# Side-chain changes in a nanobody directed at pleckstrin homology domain-containing family J member 1

Target sequence: MRYNERELVSLAGQPCQRQARVQMRAWAAGKREGYKERNIKLVMNFLFYFRVDETEPVGALVLEECEVERNSLPNSNCFSLVYRGGTEQRYCFVCSSISECDEWMKLLARASYERMRRRAIGLREEIRQRTGKDPLEQYGISDESRFQLAQRKL

Starting nanobody sequence: QVQLQESGGGLVQAGGSLRLSCAVSGSLGGDNILGWYRQAPGKQREFVASITSGGSTNYRDSVKGRFTISRDNAKNTVYLQMNSLKPEDTAVYYCNALESLSSRLRVIRFYWGQGTQVTVSS

The target was pleckstrin homology domain-containing family J member 1 from lampreys (Petromyzontidae), and the binder was a 122-residue nanobody, numbered sequentially rather than by an antibody scheme. All structures and binding effects described here were computed, and none was measured.

The site comprised the target's N-terminal loop and helix, from Met1 to Val9, a strand and its flanking loops, from Glu56 to Glu65, and a patch around Tyr83 and Tyr91. The binder's third complementarity-determining region (CDR3) ran along the strand, with Arg106, Ile108 and Phe110 making backbone hydrogen bonds to target Val62, Ala60 and Val58, respectively. CDR1, CDR2 and the framework met the helix. Each variant was built on, and compared with, the best design up to that point, called the baseline.

## Tryptophan in place of Val107

The variant with tryptophan in place of Val107 was predicted to bind far worse than the baseline. This CDR3 valine had rested against target Leu61, Tyr83 and Tyr91, whereas the variant could not be placed reliably. The indole ring was probably too large for the space, and valine was kept.

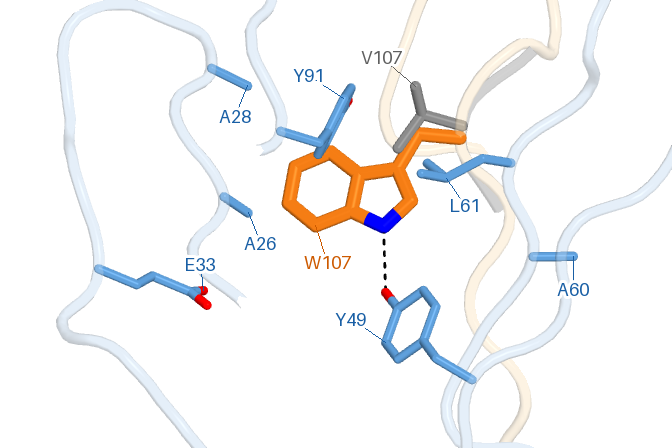
Tryptophan (orange) in place of binder Val107 (gray), with target residues including Ala60, Leu61 and Tyr91 in blue. Each close-up shows one of several predicted models, with close polar atoms joined by dashes; the text follows the consensus of the predictions, so the two can differ.

## Aspartate in place of Ser50 and serine in place of Arg106

With aspartate in place of Ser50 and serine in place of Arg106, the complex was expected to be far less stable. Ser50, in CDR2, had grazed target Glu5, while Arg106 had formed a salt bridge with target Glu65 and leaned on Tyr83. No dependable arrangement emerged, and both changes were dropped. Repulsion between aspartate and Glu5, or serine's short reach, could have been responsible.

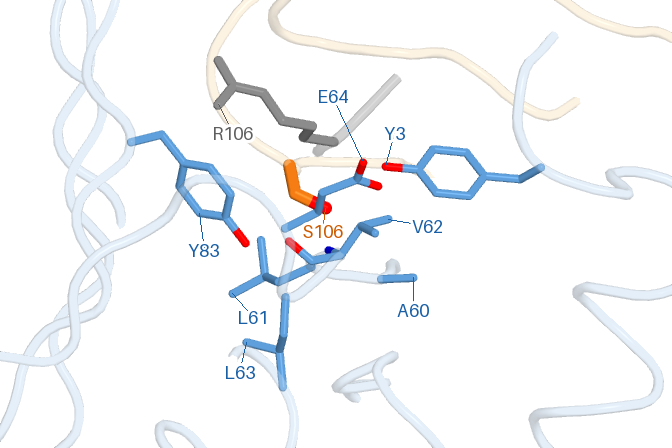
Serine in place of binder Arg106, with target Val62, Glu64 and Tyr83.

## Glutamate in place of Leu105 and arginine in place of Phe110

In silico, glutamate in place of Leu105 and arginine in place of Phe110 lowered affinity sharply. Leu105 had touched target Met1 and Tyr3, and Phe110 had covered a largely nonpolar surface including target Leu8, Val9, Phe48 and Pro57. The variant had no convincing bound position and was set aside. Burying either new charge was probably costly.

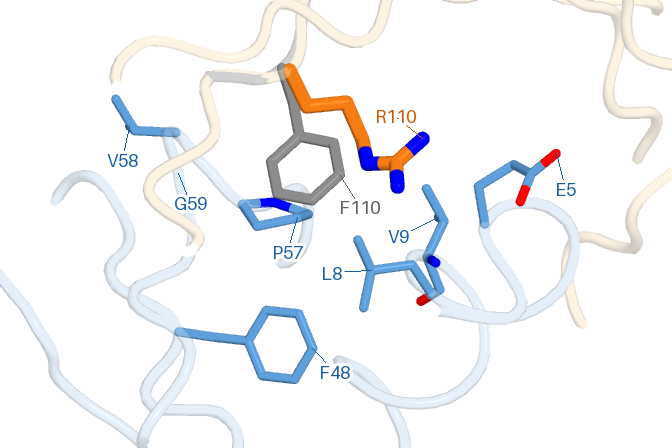
Arginine in place of binder Phe110, with target Leu8, Val9, Phe48 and Pro57.

## Arginine in place of Tyr59 and tryptophan in place of Ile108

Predicted binding with arginine in place of Tyr59 and tryptophan in place of Ile108 was far below that of the baseline, which was retained. Tyr59, in CDR2, and Ile108 had bonded through their backbones to target Arg6 and Ala60, respectively. Such bonds need no particular side chain, so they did not explain why the variant's placement became uncertain. Crowding by tryptophan or repulsion from Arg6 was possible.

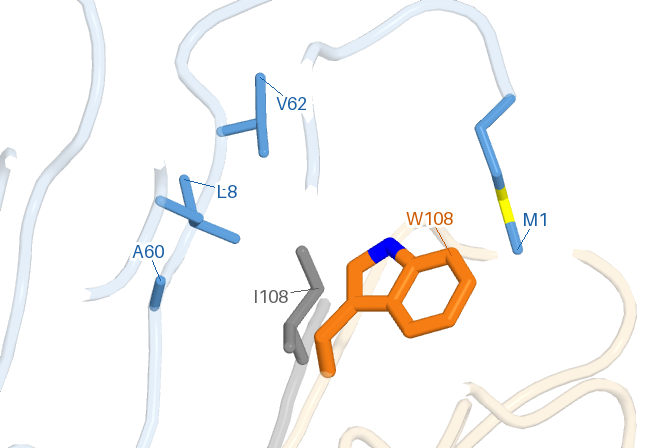
Tryptophan in place of binder Ile108, with target Met1, Leu8, Ala60 and Val62.

## Tyrosine in place of Arg106

With tyrosine in place of Arg106, the modelled binder plausibly held the target about as well as before. Tyrosine kept the backbone bond to target Val62 and the contact with Tyr83, but traded the salt bridge and hydrogen bond to Glu65 for packing against Val62, Glu64 and Glu65. The positive charge thus appeared dispensable, although arginine stayed in the baseline.

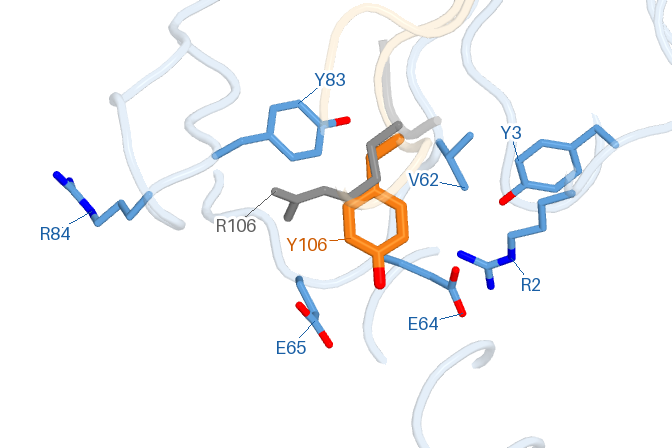
Tyrosine in place of binder Arg106, with target Val62, Glu64, Glu65 and Tyr83.

## Tyrosine in place of Val107

When the variant with tyrosine in place of Val107 was compared with the baseline, its computed binding was judged worse. The ring still met target Leu61 and Tyr91 but lost Tyr83. Hydrogen bonds from binder Leu101 to target Gln89 and from binder Arg106 to target Glu65 also disappeared. Together with the tryptophan result, this suggested that a large ring disturbed the seating of the loop, and valine remained.

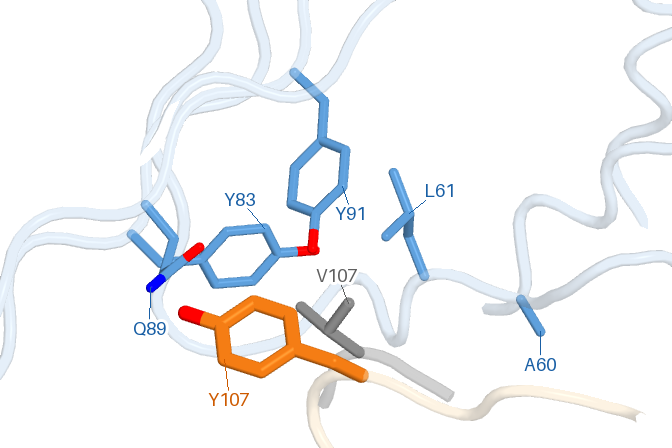
Tyrosine in place of binder Val107, with target Leu61, Tyr83, Gln89 and Tyr91.

## Isoleucine in place of Arg104 and asparagine in place of Ile108

Given isoleucine in place of Arg104 and asparagine in place of Ile108, the complex was predicted to be much less stable. Arg104 had paired with target Glu65, despite lying near the like charge of target Arg2, and Ile108 had bonded to the target strand. The variant found no reliable fit and was discarded. Loss of the salt bridge, or asparagine's weaker preference for strands, may have contributed.

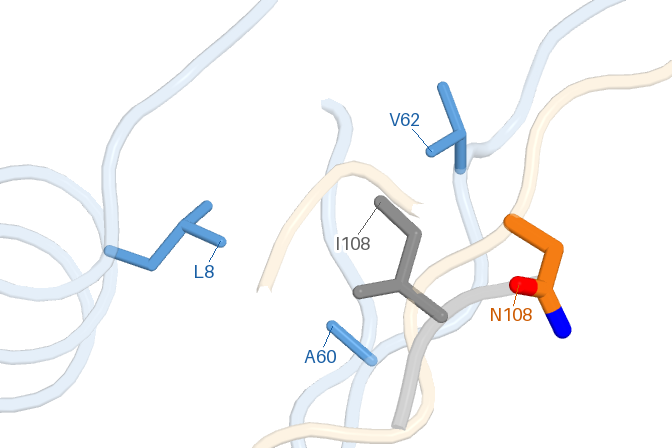
Asparagine in place of binder Ile108, with target Leu8, Ala60 and Val62.

## Glycine in place of Asp31

Glycine in place of Asp31 left computed affinity essentially unaltered. Neither residue made lasting contact with the target from this CDR1 position. The backbone bond from binder Tyr59 to target Arg6 was lost without evident cost, and the change was not adopted.

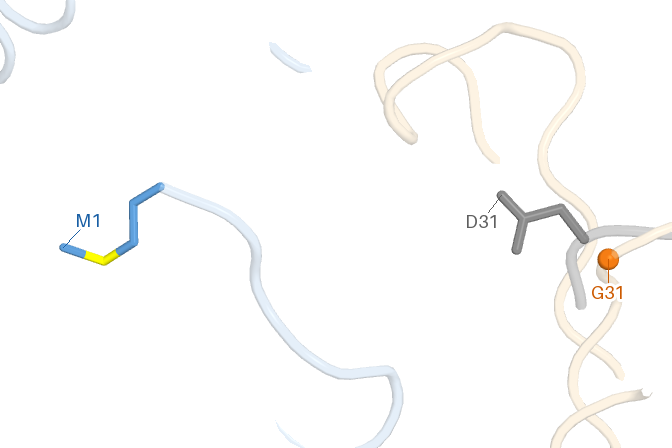
Glycine in place of binder Asp31, with target Met1.

## Aspartate in place of Asn96

Modelled binding with aspartate in place of Asn96 was far worse than that of the baseline. Asn96, at the base of CDR3, had only brushed target Val9, a contact too slight to explain why the variant could not be positioned with confidence. Since the two side chains are similar in shape, the added charge was the likelier cause. Asparagine was retained.

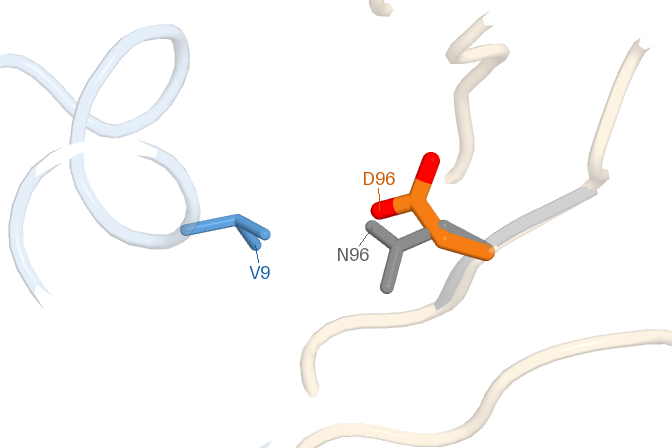
Aspartate in place of binder Asn96, with target Val9.

## Asparagine in place of Ile33 and isoleucine in place of Arg109

Carrying asparagine in place of Ile33 and isoleucine in place of Arg109, the binder was expected to bind far more weakly. Ile33, in CDR1, had lain against target Met1 and Glu5, and Arg109 against target Val58. Either patch of packing might have suffered, but the variant's geometry was too uncertain to tell. Neither change was kept.

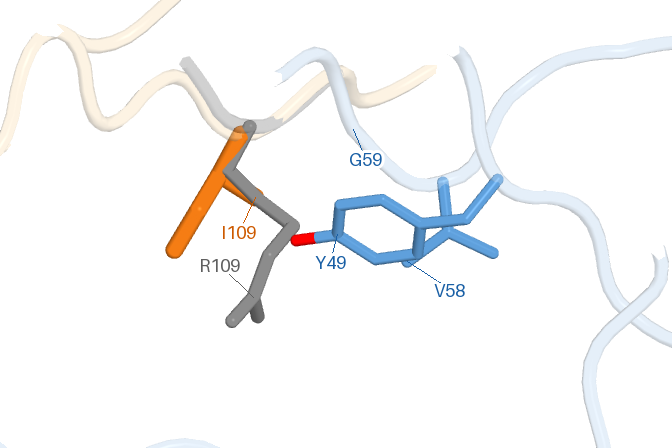
Isoleucine in place of binder Arg109, with target Tyr49, Val58 and Gly59.

## Glutamine in place of Arg106

The variant with glutamine in place of Arg106 was predicted to bind better, and it became the baseline. Glutamine gave up the salt bridge, preserved the contacts with target Val62 and Tyr83, and hydrogen-bonded to the backbone of Glu64 as well as Glu65. An amide able to reach this loop's backbone seemed more useful than a complementary charge.

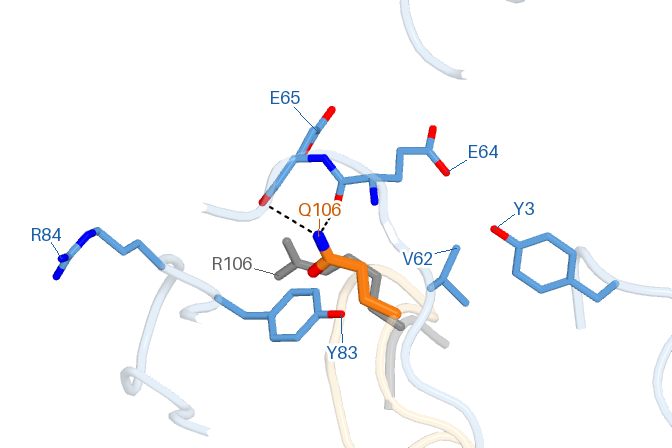
Glutamine in place of binder Arg106, with target Val62, Glu64, Glu65 and Tyr83.

## Asparagine in place of Asp31

With asparagine in place of Asp31, the complex was expected to be about as stable as before. Aspartate had only skimmed target Met1, and asparagine made no persistent contact, so there was apparently little to lose. The baseline kept aspartate.

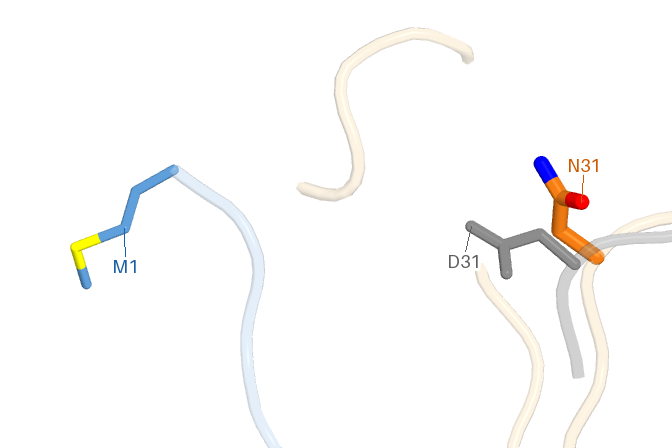
Asparagine in place of binder Asp31, with target Met1.

## Glycine in place of Leu105

In silico, glycine in place of Leu105 raised affinity, and the change was carried forward. In the baseline, leucine had pressed against target Met1 and Arg2, whereas glycine made only glancing contact with Arg2, Tyr3 and Val62. Elsewhere, binder Tyr37 gained contact with target Glu5. The local contacts did not explain the improvement, though glycine's small size or backbone freedom may have let CDR3 settle more comfortably.

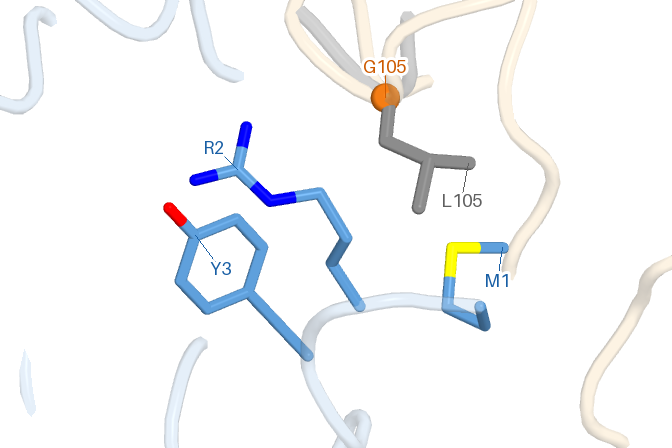
Glycine in place of binder Leu105, with target Met1, Arg2 and Tyr3.

## Methionine in place of Ile33

Predicted binding with methionine in place of Ile33 was on par with that of the baseline. Methionine met target Met1 and Glu5 as isoleucine had, while binder Tyr37 lost its contact with Glu5. A longer, more flexible nonpolar chain offered no apparent advantage and was not adopted.

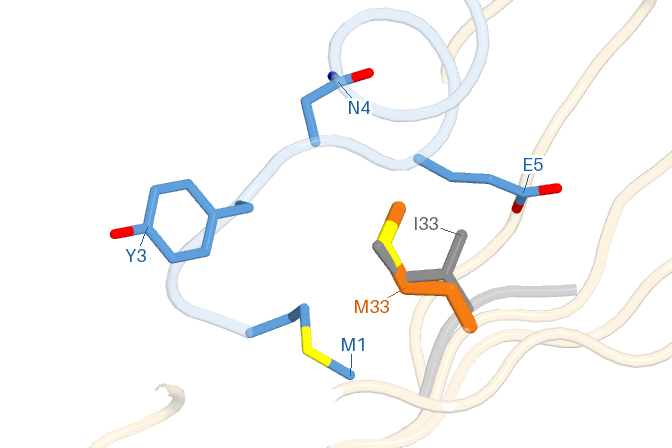
Methionine in place of binder Ile33, with target Met1, Tyr3, Asn4 and Glu5.

## Histidine in place of Phe110

With histidine in place of Phe110, the modelled binder held the target far less well. Phenylalanine had bridged target Leu8 and Val9 on the helix and the stretch from Pro57 to Gly59. The variant sat differently, with histidine against target Tyr83 and hydrogen-bonded to Gln89 and Tyr91. The smaller, polar ring apparently could not anchor the original arrangement, and phenylalanine was kept.

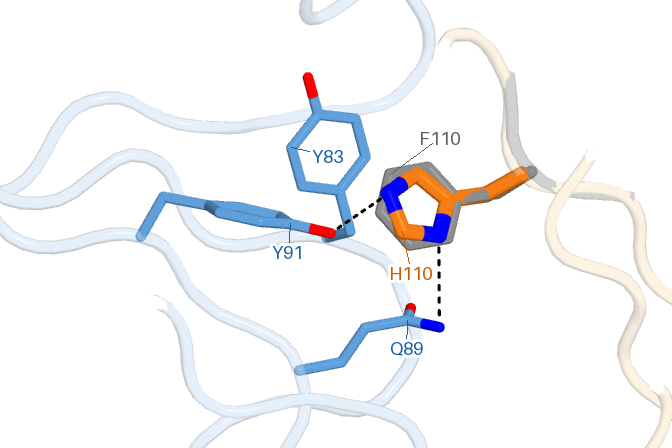
Histidine in place of binder Phe110, with target Tyr83, Gln89 and Tyr91.

## Lysine in place of Val107 and methionine in place of Phe110

For the variant with lysine in place of Val107 and methionine in place of Phe110, computed binding was judged far worse, so the baseline stood. Lysine retained target Leu61 and Tyr91 but lost Tyr83. Methionine kept the backbone bond to target Val58 and reached Phe48, yet no longer packed against Val9 or Val58. Binder Ile108 gained target Val62, but contacts elsewhere with target Met1 and Glu5 lapsed. Either a charge in a nonpolar patch or the missing ring could have caused the decline.

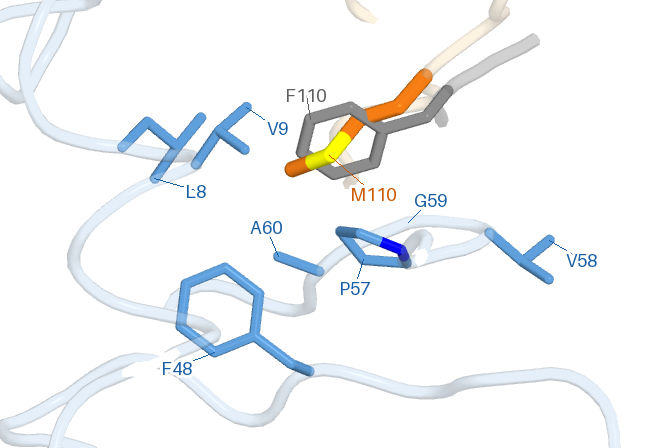
Methionine in place of binder Phe110, with target Leu8, Val9, Phe48 and Val58.

## Threonine in place of Ile33 and tyrosine in place of Ser100

Once the binder acquired threonine in place of Ile33 and tyrosine in place of Ser100, the complex was predicted to be more stable, and both entered the baseline. Threonine kept target Glu5 and released Met1. In CDR3, where serine had touched Met1, tyrosine lay against target Arg2 and Tyr3 and bonded to the latter's backbone. Binder Asp31 and Leu98 also left Met1, while target Arg2 gained a salt bridge with Asp31 and a hydrogen bond to the backbone of binder Ser103. This broader hold on the N-terminus probably explained the gain, which could not be assigned to either change alone.

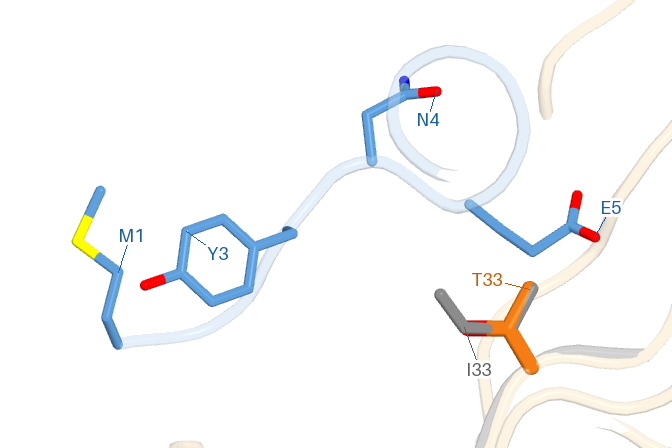
Threonine in place of binder Ile33, with target Met1, Tyr3, Asn4 and Glu5.

## Tryptophan in place of Tyr59

Tryptophan in place of Tyr59 did not appreciably alter computed affinity. Both residues bonded to target Arg6 through the backbone, which presumably made the choice between these rings unimportant. Tyrosine was retained.

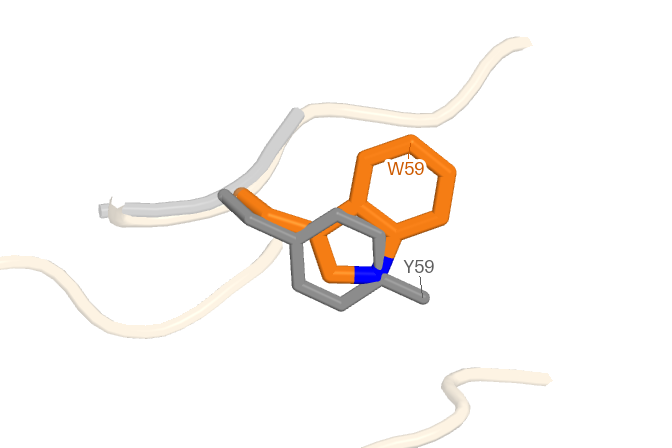
Tryptophan in place of binder Tyr59, with no target residue near enough to be drawn.

## The resulting design and the target's preferences

The best design had threonine in place of Ile33, tyrosine in place of Ser100, glycine in place of Leu105 and glutamine in place of Arg106. It was predicted to bind far better than the starting nanobody, and its interface was modelled with confidence.

Final nanobody sequence: QVQLQESGGGLVQAGGSLRLSCAVSGSLGGDNTLGWYRQAPGKQREFVASITSGGSTNYRDSVKGRFTISRDNAKNTVYLQMNSLKPEDTAVYYCNALEYLSSRGQVIRFYWGQGTQVTVSS

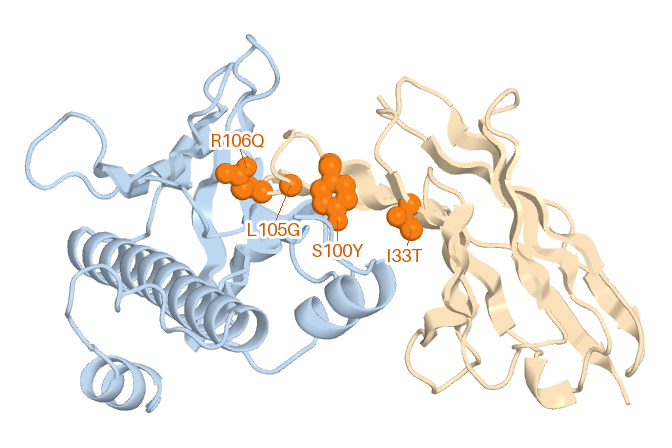
The whole final complex, with the target pale blue, the binder pale orange and the side chains that differ from the start as orange spheres.

The predictions favored a CDR3 paired with the target strand through binder positions 106, 108 and 110. The clearest side-chain preferences were for phenylalanine at 110, between the target's helix and strand, and compact valine at 107, against target Leu61, Tyr83 and Tyr91. A neutral amide was preferred at 106 and glycine at 105. Threonine at 33 and tyrosine at 100 were favored as a pair beside the target's N-terminus. Binder Ile108 supplied nonpolar packing, and framework Tyr37, Arg45, Phe47 and Trp112 covered the target's helix and Glu56, though none of these was varied alone.

The predictions disfavored large rings at binder position 107, histidine at 110 and a negative charge at 96. New charges at 50, 59, 105, 107 or 110 were also suspect, but each appeared only alongside another change.